Scientist: A lone arginine stands out among the acidic and hydrophobic residues of this site, on a glutaredoxin domain-containing protein from Microthrixaceae.

The target is: MSDHHPPHAEAQSQDPAEVDDTERFVEFYWRPGCPFCMSLKHGLARAGIEMLPFNIWDDQRAADTVRSAAGGNETVPTVGFGGDFLVNPRPAEVLNLIATHDPEWAAELLGAETSKRRWFKRG

The starting nanobody is: QVQLVETGGGLVQAGGSLRLSCAASGSTFSNYTMGWFRQAPGKEREFVATIRPRRGKTYYADSVKGRFTISRDNGKNMVYLQMHSLKPEDTAIYYCAAGPPGPRFTVESVYYWGQGTQVTVSS

Predicted starting complex, target first:
């Protein structure tokens, strides 16, 4: 009784709401002429955090997303990951958000930072 | 702003094939997850297929897996749904959808919808 499930069914059944977390980038909401946006972009790049950019002046829905996250204002930079958003964050806060949704990716990013600090602290 | 226009719908006999196309306009379209949903008469709109922005990973509802193939051409701002082995149960209005690259792609998370194209599969 009950051996009704094919042994290889796991390869064919994917719930679209359960997206594969191999997509390791953050949503980066910005606008032209925004110094905080440029500063955060640089900080995230140094931390090895890949970004998918959304220019809120070119994309009304991206602006709406920021407005919802920022309590009604179009405050940038704003970073999204895992369905959550951070308004005007520091890179460390973005890493914590990553850790909430993809702990393995966060651990890889922290490992790289720890290696850099050991290099600089050799004295 | 982003607009989505579907074409390629029509009447086809069971077992037949049909290819739907979705032309997208807008400046940051390549950064969105794209997908297809469908709505049969008297039923709620349901997920069919999605394709992610960076690696182009695809996900399918169990009911269409192995029969439908989603693809995208970011150079032409096009998304396609190739449908094979069509069944009367596939009869629906098919909607192209664009949404955030986050972990969920549901009716509630979609940013932009097309107007829809009718697919009718006769027995």
């Amino acid at each position: 009784m009950s051996d009704h499930h094919p042994p290889h069914a796991e390869a064919q059944s994917q719930d679209p709401a359960e997206v594969d977390d191999t997509e390791r980038f953050v949503e980066f909401y910005w606008r032209p002429g925004c110094p905080f946006c440029m500063s955060l972009k640089h900080g995230l790049a140094r931390a090895g955090i890949e970004m998918l950019p959304f220019n809120i002046w070119d994309d009304q829905r991206a602006a709406d997303t920021v407005r919802s996250a920022a309590g009604g204002n179009e405050t940038v930079p704003t970073v999204g990951f895992g369905g959550d958003f951070l308004v005007n964050p520091r890179p460390a806060e973005v890493l914590n958000l990553i850790a909430t949704h993809d702990p393995e990716w966060a651990a890889e990013l922290l490992g790289a930072e720890t290696s850099k600090r050991r290099w600089f602290k050799r004295g | 702003q982003v607009q989505l226009v579907e074409t390629g719908g029509g009447l086809v006999q069971a077992g037949g094939s049909l290819r739907l196309s979705c032309a997208a306009s807008g400046s940051t379209f390549s950064n969105y997850t794209m997908g297809w949903f469908r709505q049969a008469p008297g039923k709620e709109r349901e997920f069919v297929a999605t394709i992610r922005p960076r690696r182009g990973k695809t996900y399918y509802a169990d009911s269409v897996k192995g029969r439908f193939t989603i693809s995208r051409d970011n150079g032409k701002n096009m998304v396609y749904l190739q449908m094979h082995s069509l069944k009367p149960e596939d009869t629906a209005i098919y909607y192209c959808a664009a949404g955030p690259p986050g972990p969920r792609f549901t009716v509630e998370s979609v940013y932009y919808w097309g107007q829809g194209t009718q697919v009718t599969v006769s027995s």

How do they meet?

Colleague: The structures and outcomes here, including every effect on binding, are computed predictions and not laboratory measurements. Numbering runs sequentially along each chain, making that arginine target Arg61. The binder's CDR1 lies against target Phe54, CDR2 reaches target Glu23 and Glu50, and CDR3 stretches from the target's strands to the helix carrying Arg61. Each variant is compared with the parent sequence, the best design so far.

Scientist: What does Tyr112 to Phe do in CDR3?

Colleague: Tyr112 rests against target Arg61 and hydrogen bonds to its backbone and to target Asp59. The variant comes out behind in the prediction, with no reliable pose. Phenylalanine lacks only the hydroxyl, so those hydrogen bonds probably matter.

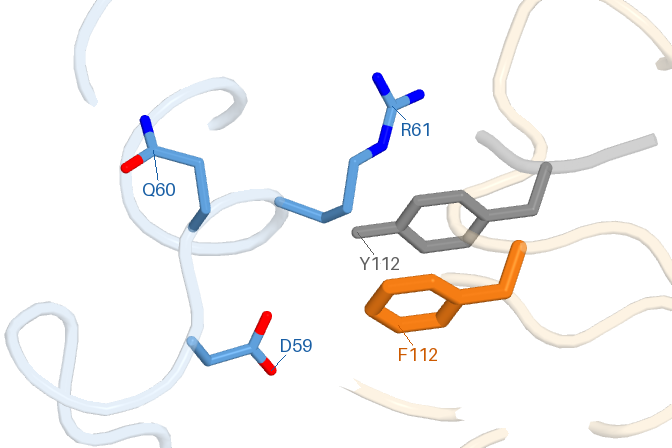
Tyr112 to Phe is shown with the old side chain gray, the new one orange, and target Asp59, Gln60 and Arg61 blue. Throughout, dashed lines are the polar contacts of just the one model drawn; the text follows the consensus of the predictions, so the two can differ.

Scientist: And Tyr111 to Phe together with Tyr112 to Phe?

Colleague: Tyr111 also touches target Arg61, and hydrogen bonds to target Thr65. This pair falls behind in the prediction and cannot be placed confidently. Losing the hydroxyl at 112 could be enough to explain that.

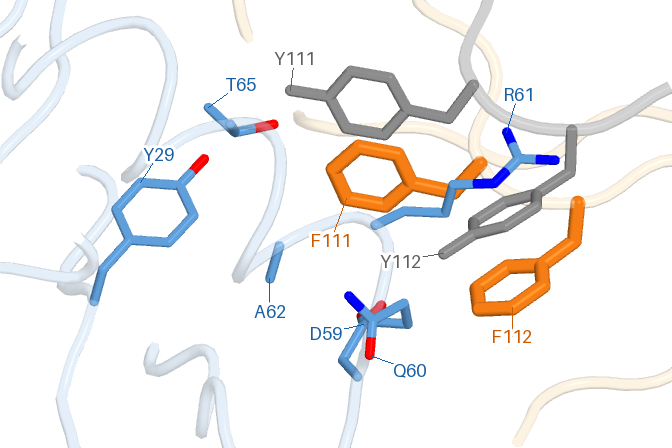
Tyr111 to Phe and Tyr112 to Phe appear beside target Asp59, Arg61 and Thr65.

Scientist: What about Pro100 to Arg?

Colleague: This CDR3 proline only grazes target Glu27. The variant comes out far ahead in the prediction and becomes the parent sequence. Arg100 forms a salt bridge with Glu27 and lies against target Phe85. Its long, positive side chain seems to suit an acid with aromatic neighbours.

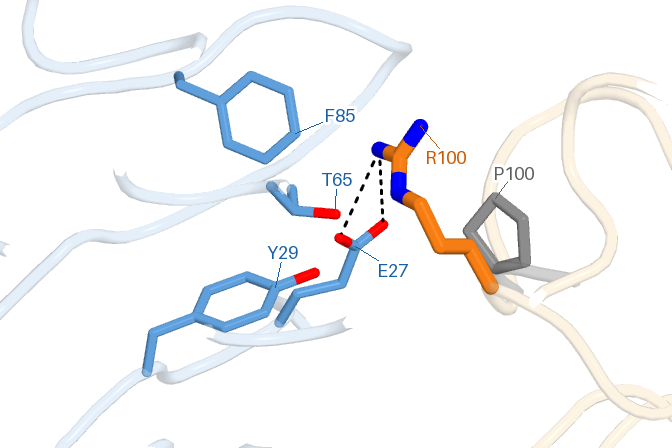
Pro100 to Arg is shown with target Glu27, Tyr29, Thr65 and Phe85.

Scientist: How does Thr28 to Met fare with Tyr111 to Phe?

Colleague: Thr28, in CDR1, has no stable contact, while Tyr111 meets target Arg61, Ala62 and Thr65. The prediction puts the variant ahead, and both substitutions are kept. Met28 reaches target Pro53, and in a shifted pose Phe111 keeps its helix contacts except the hydrogen bond to Thr65. Added nonpolar contact may help, though neither substitution is isolated.

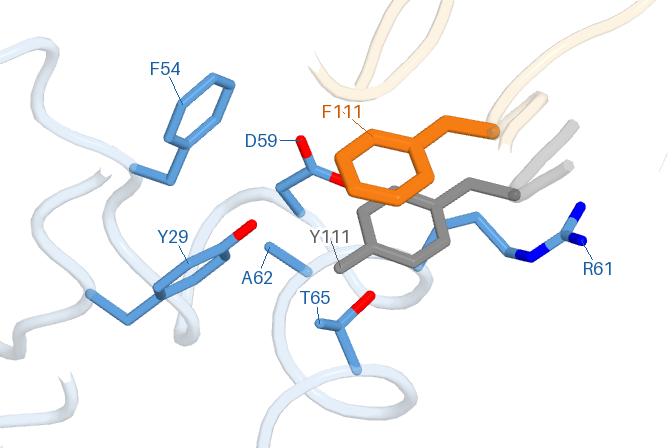
Tyr111 to Phe is shown near target Arg61, Ala62 and Thr65.

Scientist: Take Tyr32 to Thr, Arg54 to Trp and Val110 to Asp.

Colleague: Tyr32 touches target Phe54 and hydrogen bonds to target Asp59. Arg54 lies across target Phe25 and Leu52 and pairs with target Glu50, while Val110's backbone bonds to target Arg61. The variant lands far behind in the prediction, without a dependable pose. Lost packing and polar bonds are plausible causes, but the blame cannot be divided.

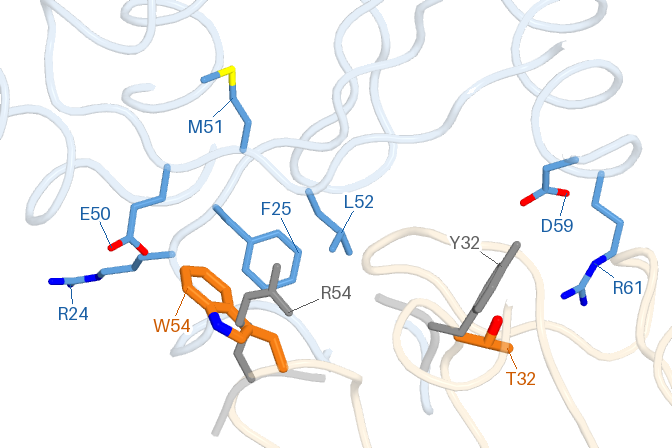
Arg54 to Trp and Tyr32 to Thr appear with target Phe25, Glu50, Leu52 and Asp59.

Scientist: What happens with Arg52 to Lys and Pro101 to Tyr?

Colleague: Arg52 touches target Glu23, and Pro101 nestles among target Phe25, Glu27, Leu52 and Phe54. This comes out behind in the prediction. Lys52 keeps its contact, but Tyr101 reaches Glu23 and leaves Phe54, and binder Arg54 loses its salt bridge. The larger ring may be what displaces the binder.

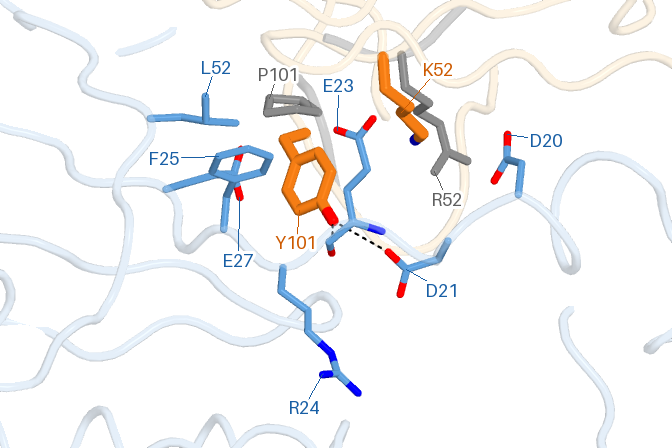
Pro101 to Tyr and Arg52 to Lys appear with target Glu23, Phe25, Glu27 and Leu52.

Scientist: And Pro53 to Ser with Phe111 to Leu?

Colleague: The binder's Pro53, in CDR2, sits on target Phe25 and Leu52, and Phe111 on target Arg61 and Ala62. The prediction leaves this variant far behind, with its placement uncertain. Serine may cover that hydrophobic patch poorly, although leucine could contribute too.

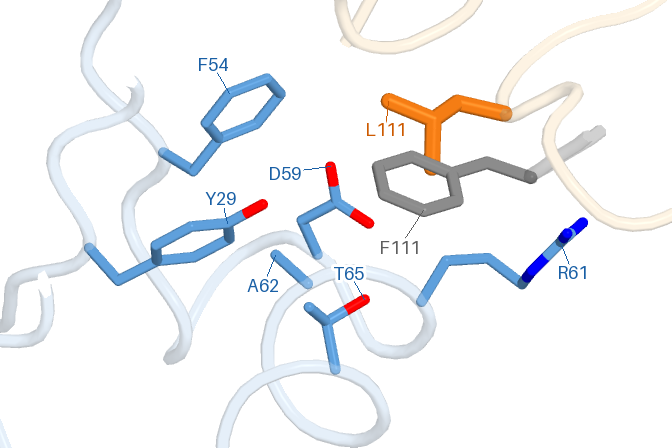
Phe111 to Leu is shown beside target Arg61 and Ala62.

Scientist: What does Thr58 to Ser do alone?

Colleague: Thr58, in CDR2, makes no lasting contact. The variant comes out about level in the prediction, so the parent sequence stays. Ser58 is equally unengaged, though the pose moves and binder Lys57 gains a salt bridge to target Asp21.

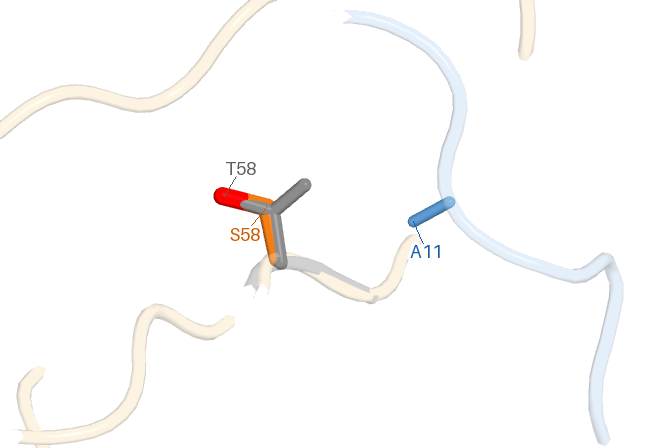
Thr58 to Ser is shown with target Ala11, the old binder laid onto the new pose.

Scientist: How about Gly56 to Asn, Phe105 to Trp and Glu108 to Asp?

Colleague: Gly56 brushes target Glu23, and the others have no steady partner. Together they come out behind in the prediction. Trp105 and Asp108 merely skim the target's N-terminal region, while binder Asn31 and Pro103 lose contact with target Leu52 and Gly83, respectively. The contacts do not reveal which substitution is responsible.

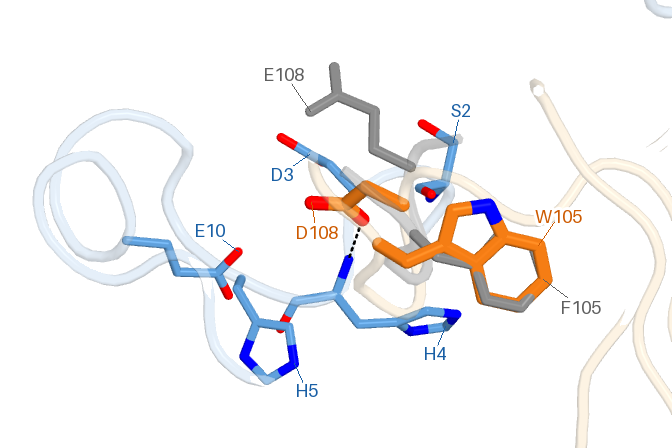
Glu108 to Asp and Phe105 to Trp appear with target His4, His5 and Glu10.

Scientist: What of Tyr32 to Ile, Arg100 to Gln and Arg104 to Ile?

Colleague: Tyr32 engages target Phe54 and Asp59, Arg100 pairs with target Glu27, and Arg104 grazes target Gln14 and Ala17. The variant falls far behind in the prediction, and no trustworthy pose emerges. Removing two positive charges and a hydroxyl probably suits this acidic surface badly.

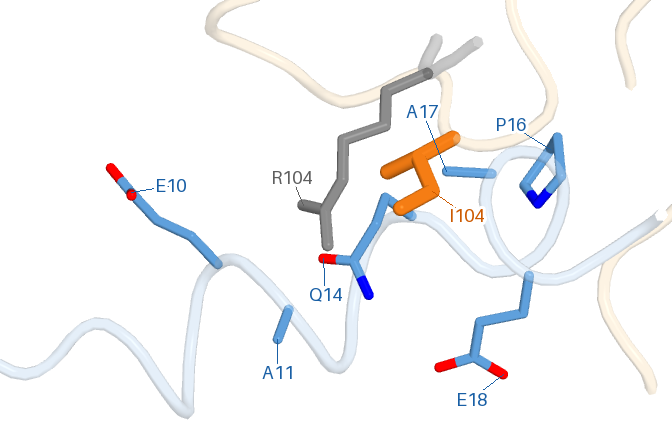
Arg104 to Ile is shown near target Gln14 and Ala17, the variant laid onto the earlier design's pose.

Scientist: And Pro53 to Leu with Val110 to Ala?

Colleague: Binder Pro53 covers target Phe25 and Leu52, and Val110 has its backbone bond to target Arg61. The prediction places the pair behind. Leu53 keeps Phe25 and bonds through its backbone to target Glu23, but Ala110 disengages, and binder positions 53, 54 and 101 all leave Leu52. Uncovering that leucine may outweigh the new bonding.

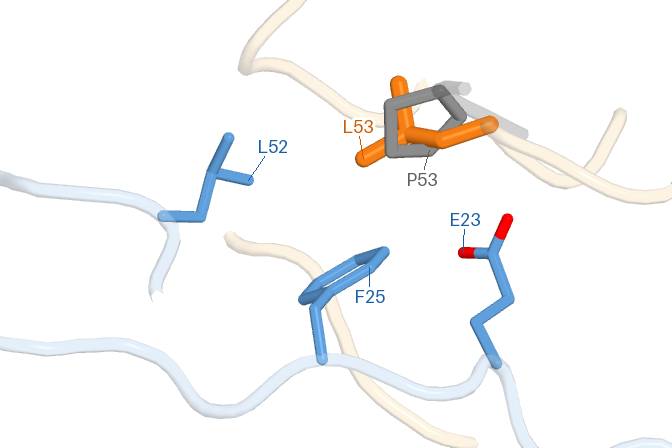
Pro53 to Leu is shown with target Glu23, Phe25 and Leu52.

Scientist: What follows from Met28 to Thr and Pro101 to Gly?

Colleague: Met28 touches target Pro53, and Pro101 sits on the target's strands. This variant comes out behind in the prediction. Thr28 has no stable contact, and Gly101 only skims target Glu27, Leu52 and Phe54. Both remove nonpolar surface, and glycine may also loosen the loop.

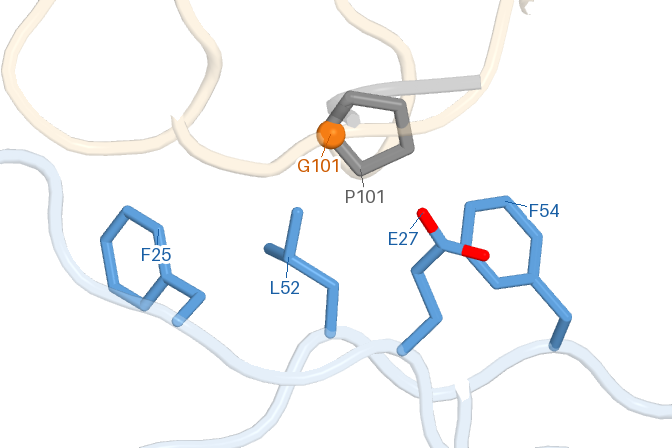
Pro101 to Gly is shown with target Phe25, Glu27, Leu52 and Phe54.

Scientist: Consider Arg100 to Gln, Gly102 to Arg and Pro103 to Ala.

Colleague: Arg100 contacts target Glu27, Thr65 and Phe85, Gly102 brushes Glu27, and Pro103 lies on target Gly82 and Gly83. The result is far behind in the prediction. Arg102 takes over the salt bridge in a shifted pose, while Gln100 and Ala103 make little contact. Apparently a bridge from another position cannot replace the original arrangement.

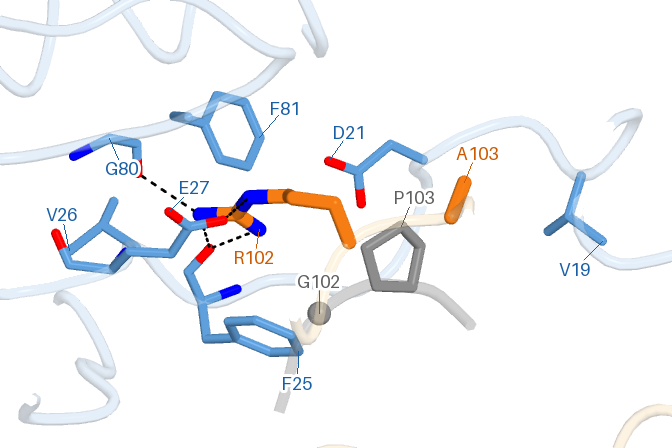
Gly102 to Arg and Pro103 to Ala appear with target Phe25, Glu27 and Phe81.

Scientist: And Arg100 to Ser with Gly102 to Lys?

Colleague: Both original residues face target Glu27, the arginine forming the salt bridge. The prediction has this variant far behind, with no settled pose. That again suggests the charge's placement matters, though losing glycine's flexibility could also hurt.

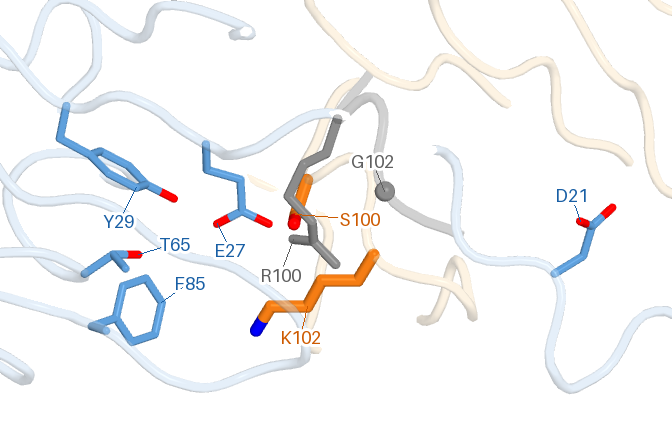
Arg100 to Ser and Gly102 to Lys appear with target Asp21, Glu27 and Phe85.

Scientist: What does Arg100 to Tyr do by itself?

Colleague: It replaces the side chain touching target Glu27, Thr65 and Phe85, and comes out far behind in the prediction. Tyr100 turns to target Phe54, Arg61 and Ala62, hydrogen bonding to target Asp59 and the Ala62 backbone. These contacts seemingly cannot compensate for leaving Glu27.

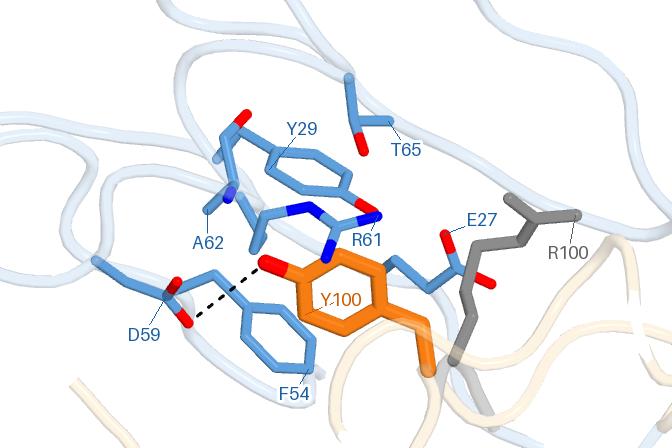
Arg100 to Tyr is shown with target Glu27, Phe54, Asp59, Arg61 and Ala62.

Scientist: How about Thr58 to Ser, Pro103 to His and Phe111 to Asn?

Colleague: Thr58 has no steady partner, Pro103 meets target Gly82 and Gly83, and Phe111 meets target Arg61 and Ala62. The variant moves far ahead in the prediction, and all three substitutions enter the parent sequence. His103 keeps Gly83, and Asn111 keeps Arg61. As the pose shifts, binder Gly102 gains a backbone-to-backbone hydrogen bond with Gly82, and Tyr112 regains its bond to the Arg61 backbone. Better seating of CDR3 may be the reason. Ser58 alone makes little difference, but the other two cannot be separated.

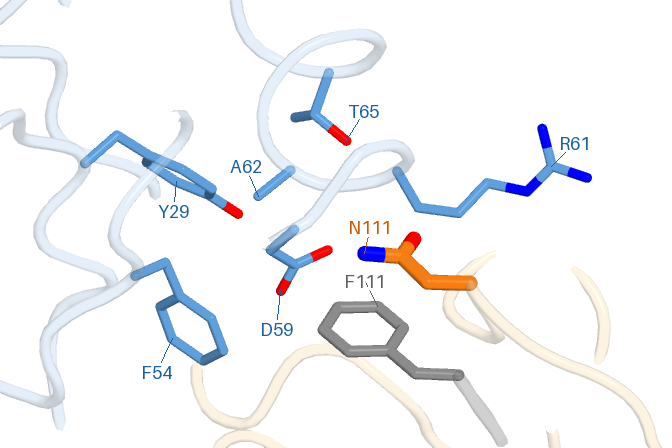
Phe111 to Asn is shown near target Asp59, Arg61 and Ala62.

Scientist: What happens with Glu108 to Gln and Tyr112 to Gly?

Colleague: Glu108 makes no lasting contact, whereas Tyr112 rests on and hydrogen bonds to target Asp59 and Arg61. The pair comes out far behind in the prediction. Gln108 remains unengaged and Gly112 scarcely reaches Arg61, so the missing tyrosine is the likelier cause.

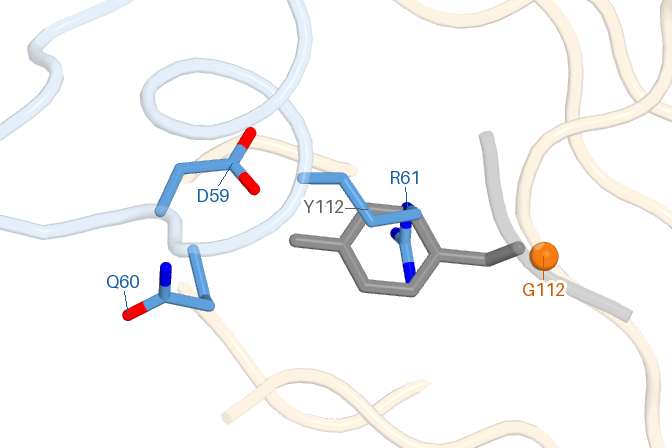
Tyr112 to Gly is shown with target Asp59, Gln60 and Arg61.

Scientist: And Arg100 to Lys?

Colleague: In this parent sequence, Arg100 lies against target Glu27, though without a clear salt bridge. Lysine drops far behind in the prediction. It only brushes target Glu27, Tyr29 and Thr65, and the shifted binder loses contacts with target Glu50, Leu52 and Gly82. Charge alone seems insufficient, and arginine's reach and flat guanidinium group probably matter.

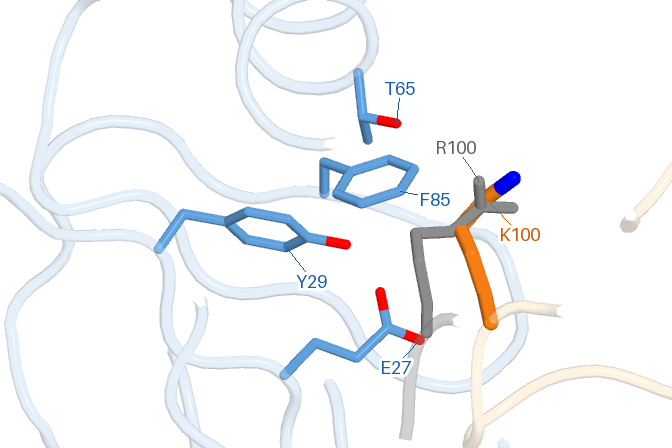
Arg100 to Lys is shown with target Glu27, Tyr29, Thr65 and Phe85.

Scientist: Which design is best overall?

Colleague: The one carrying Thr28 to Met, Thr58 to Ser, Pro100 to Arg, Pro103 to His and Tyr111 to Asn. It comes out far ahead of the start in the prediction, with a confidently modelled interface.

Its sequence is: QVQLVETGGGLVQAGGSLRLSCAASGSMFSNYTMGWFRQAPGKEREFVATIRPRRGKSYYADSVKGRFTISRDNGKNMVYLQMHSLKPEDTAIYYCAAGRPGHRFTVESVNYWGQGTQVTVSS

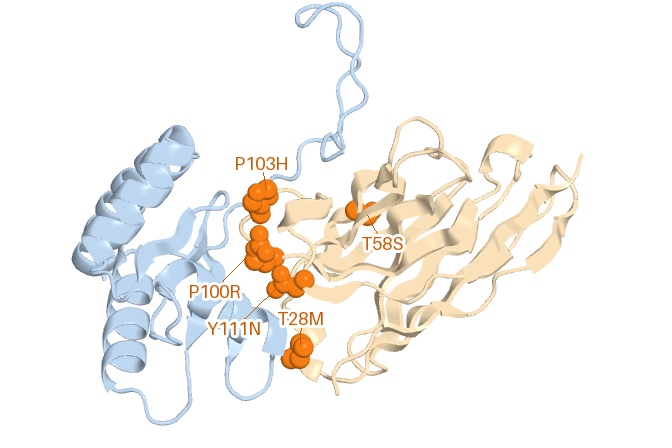
The whole final complex is shown with the target pale blue, the binder pale orange, and side chains that differ from the start as orange spheres.

Scientist: So what does this target want from a binder?

Colleague: The predictions most clearly favor arginine at binder position 100, facing target Glu27, and tyrosine at 112, bonding to target Asp59 and the Arg61 backbone. Even lysine and phenylalanine, their closest relatives, fall behind.

On evidence from combined substitutions, they also favor compact prolines at binder positions 53 and 101 over the hydrophobic patch around target Leu52, and glycine at 102, whose backbone bonds to target Gly82. Binder Tyr32 offers a ring and a hydroxyl to target Phe54 and Asp59, while binder Arg54 offers a long, positive side chain to target Phe25 and Glu50. Met28, His103 and Asn111 belong to favored combinations, and position 111 needs no aromatic ring.

The predictions argue against moving the positive charge from 100 to 102, uncovering target Leu52, or trading central contacts for glancing ones at the target's N-terminus.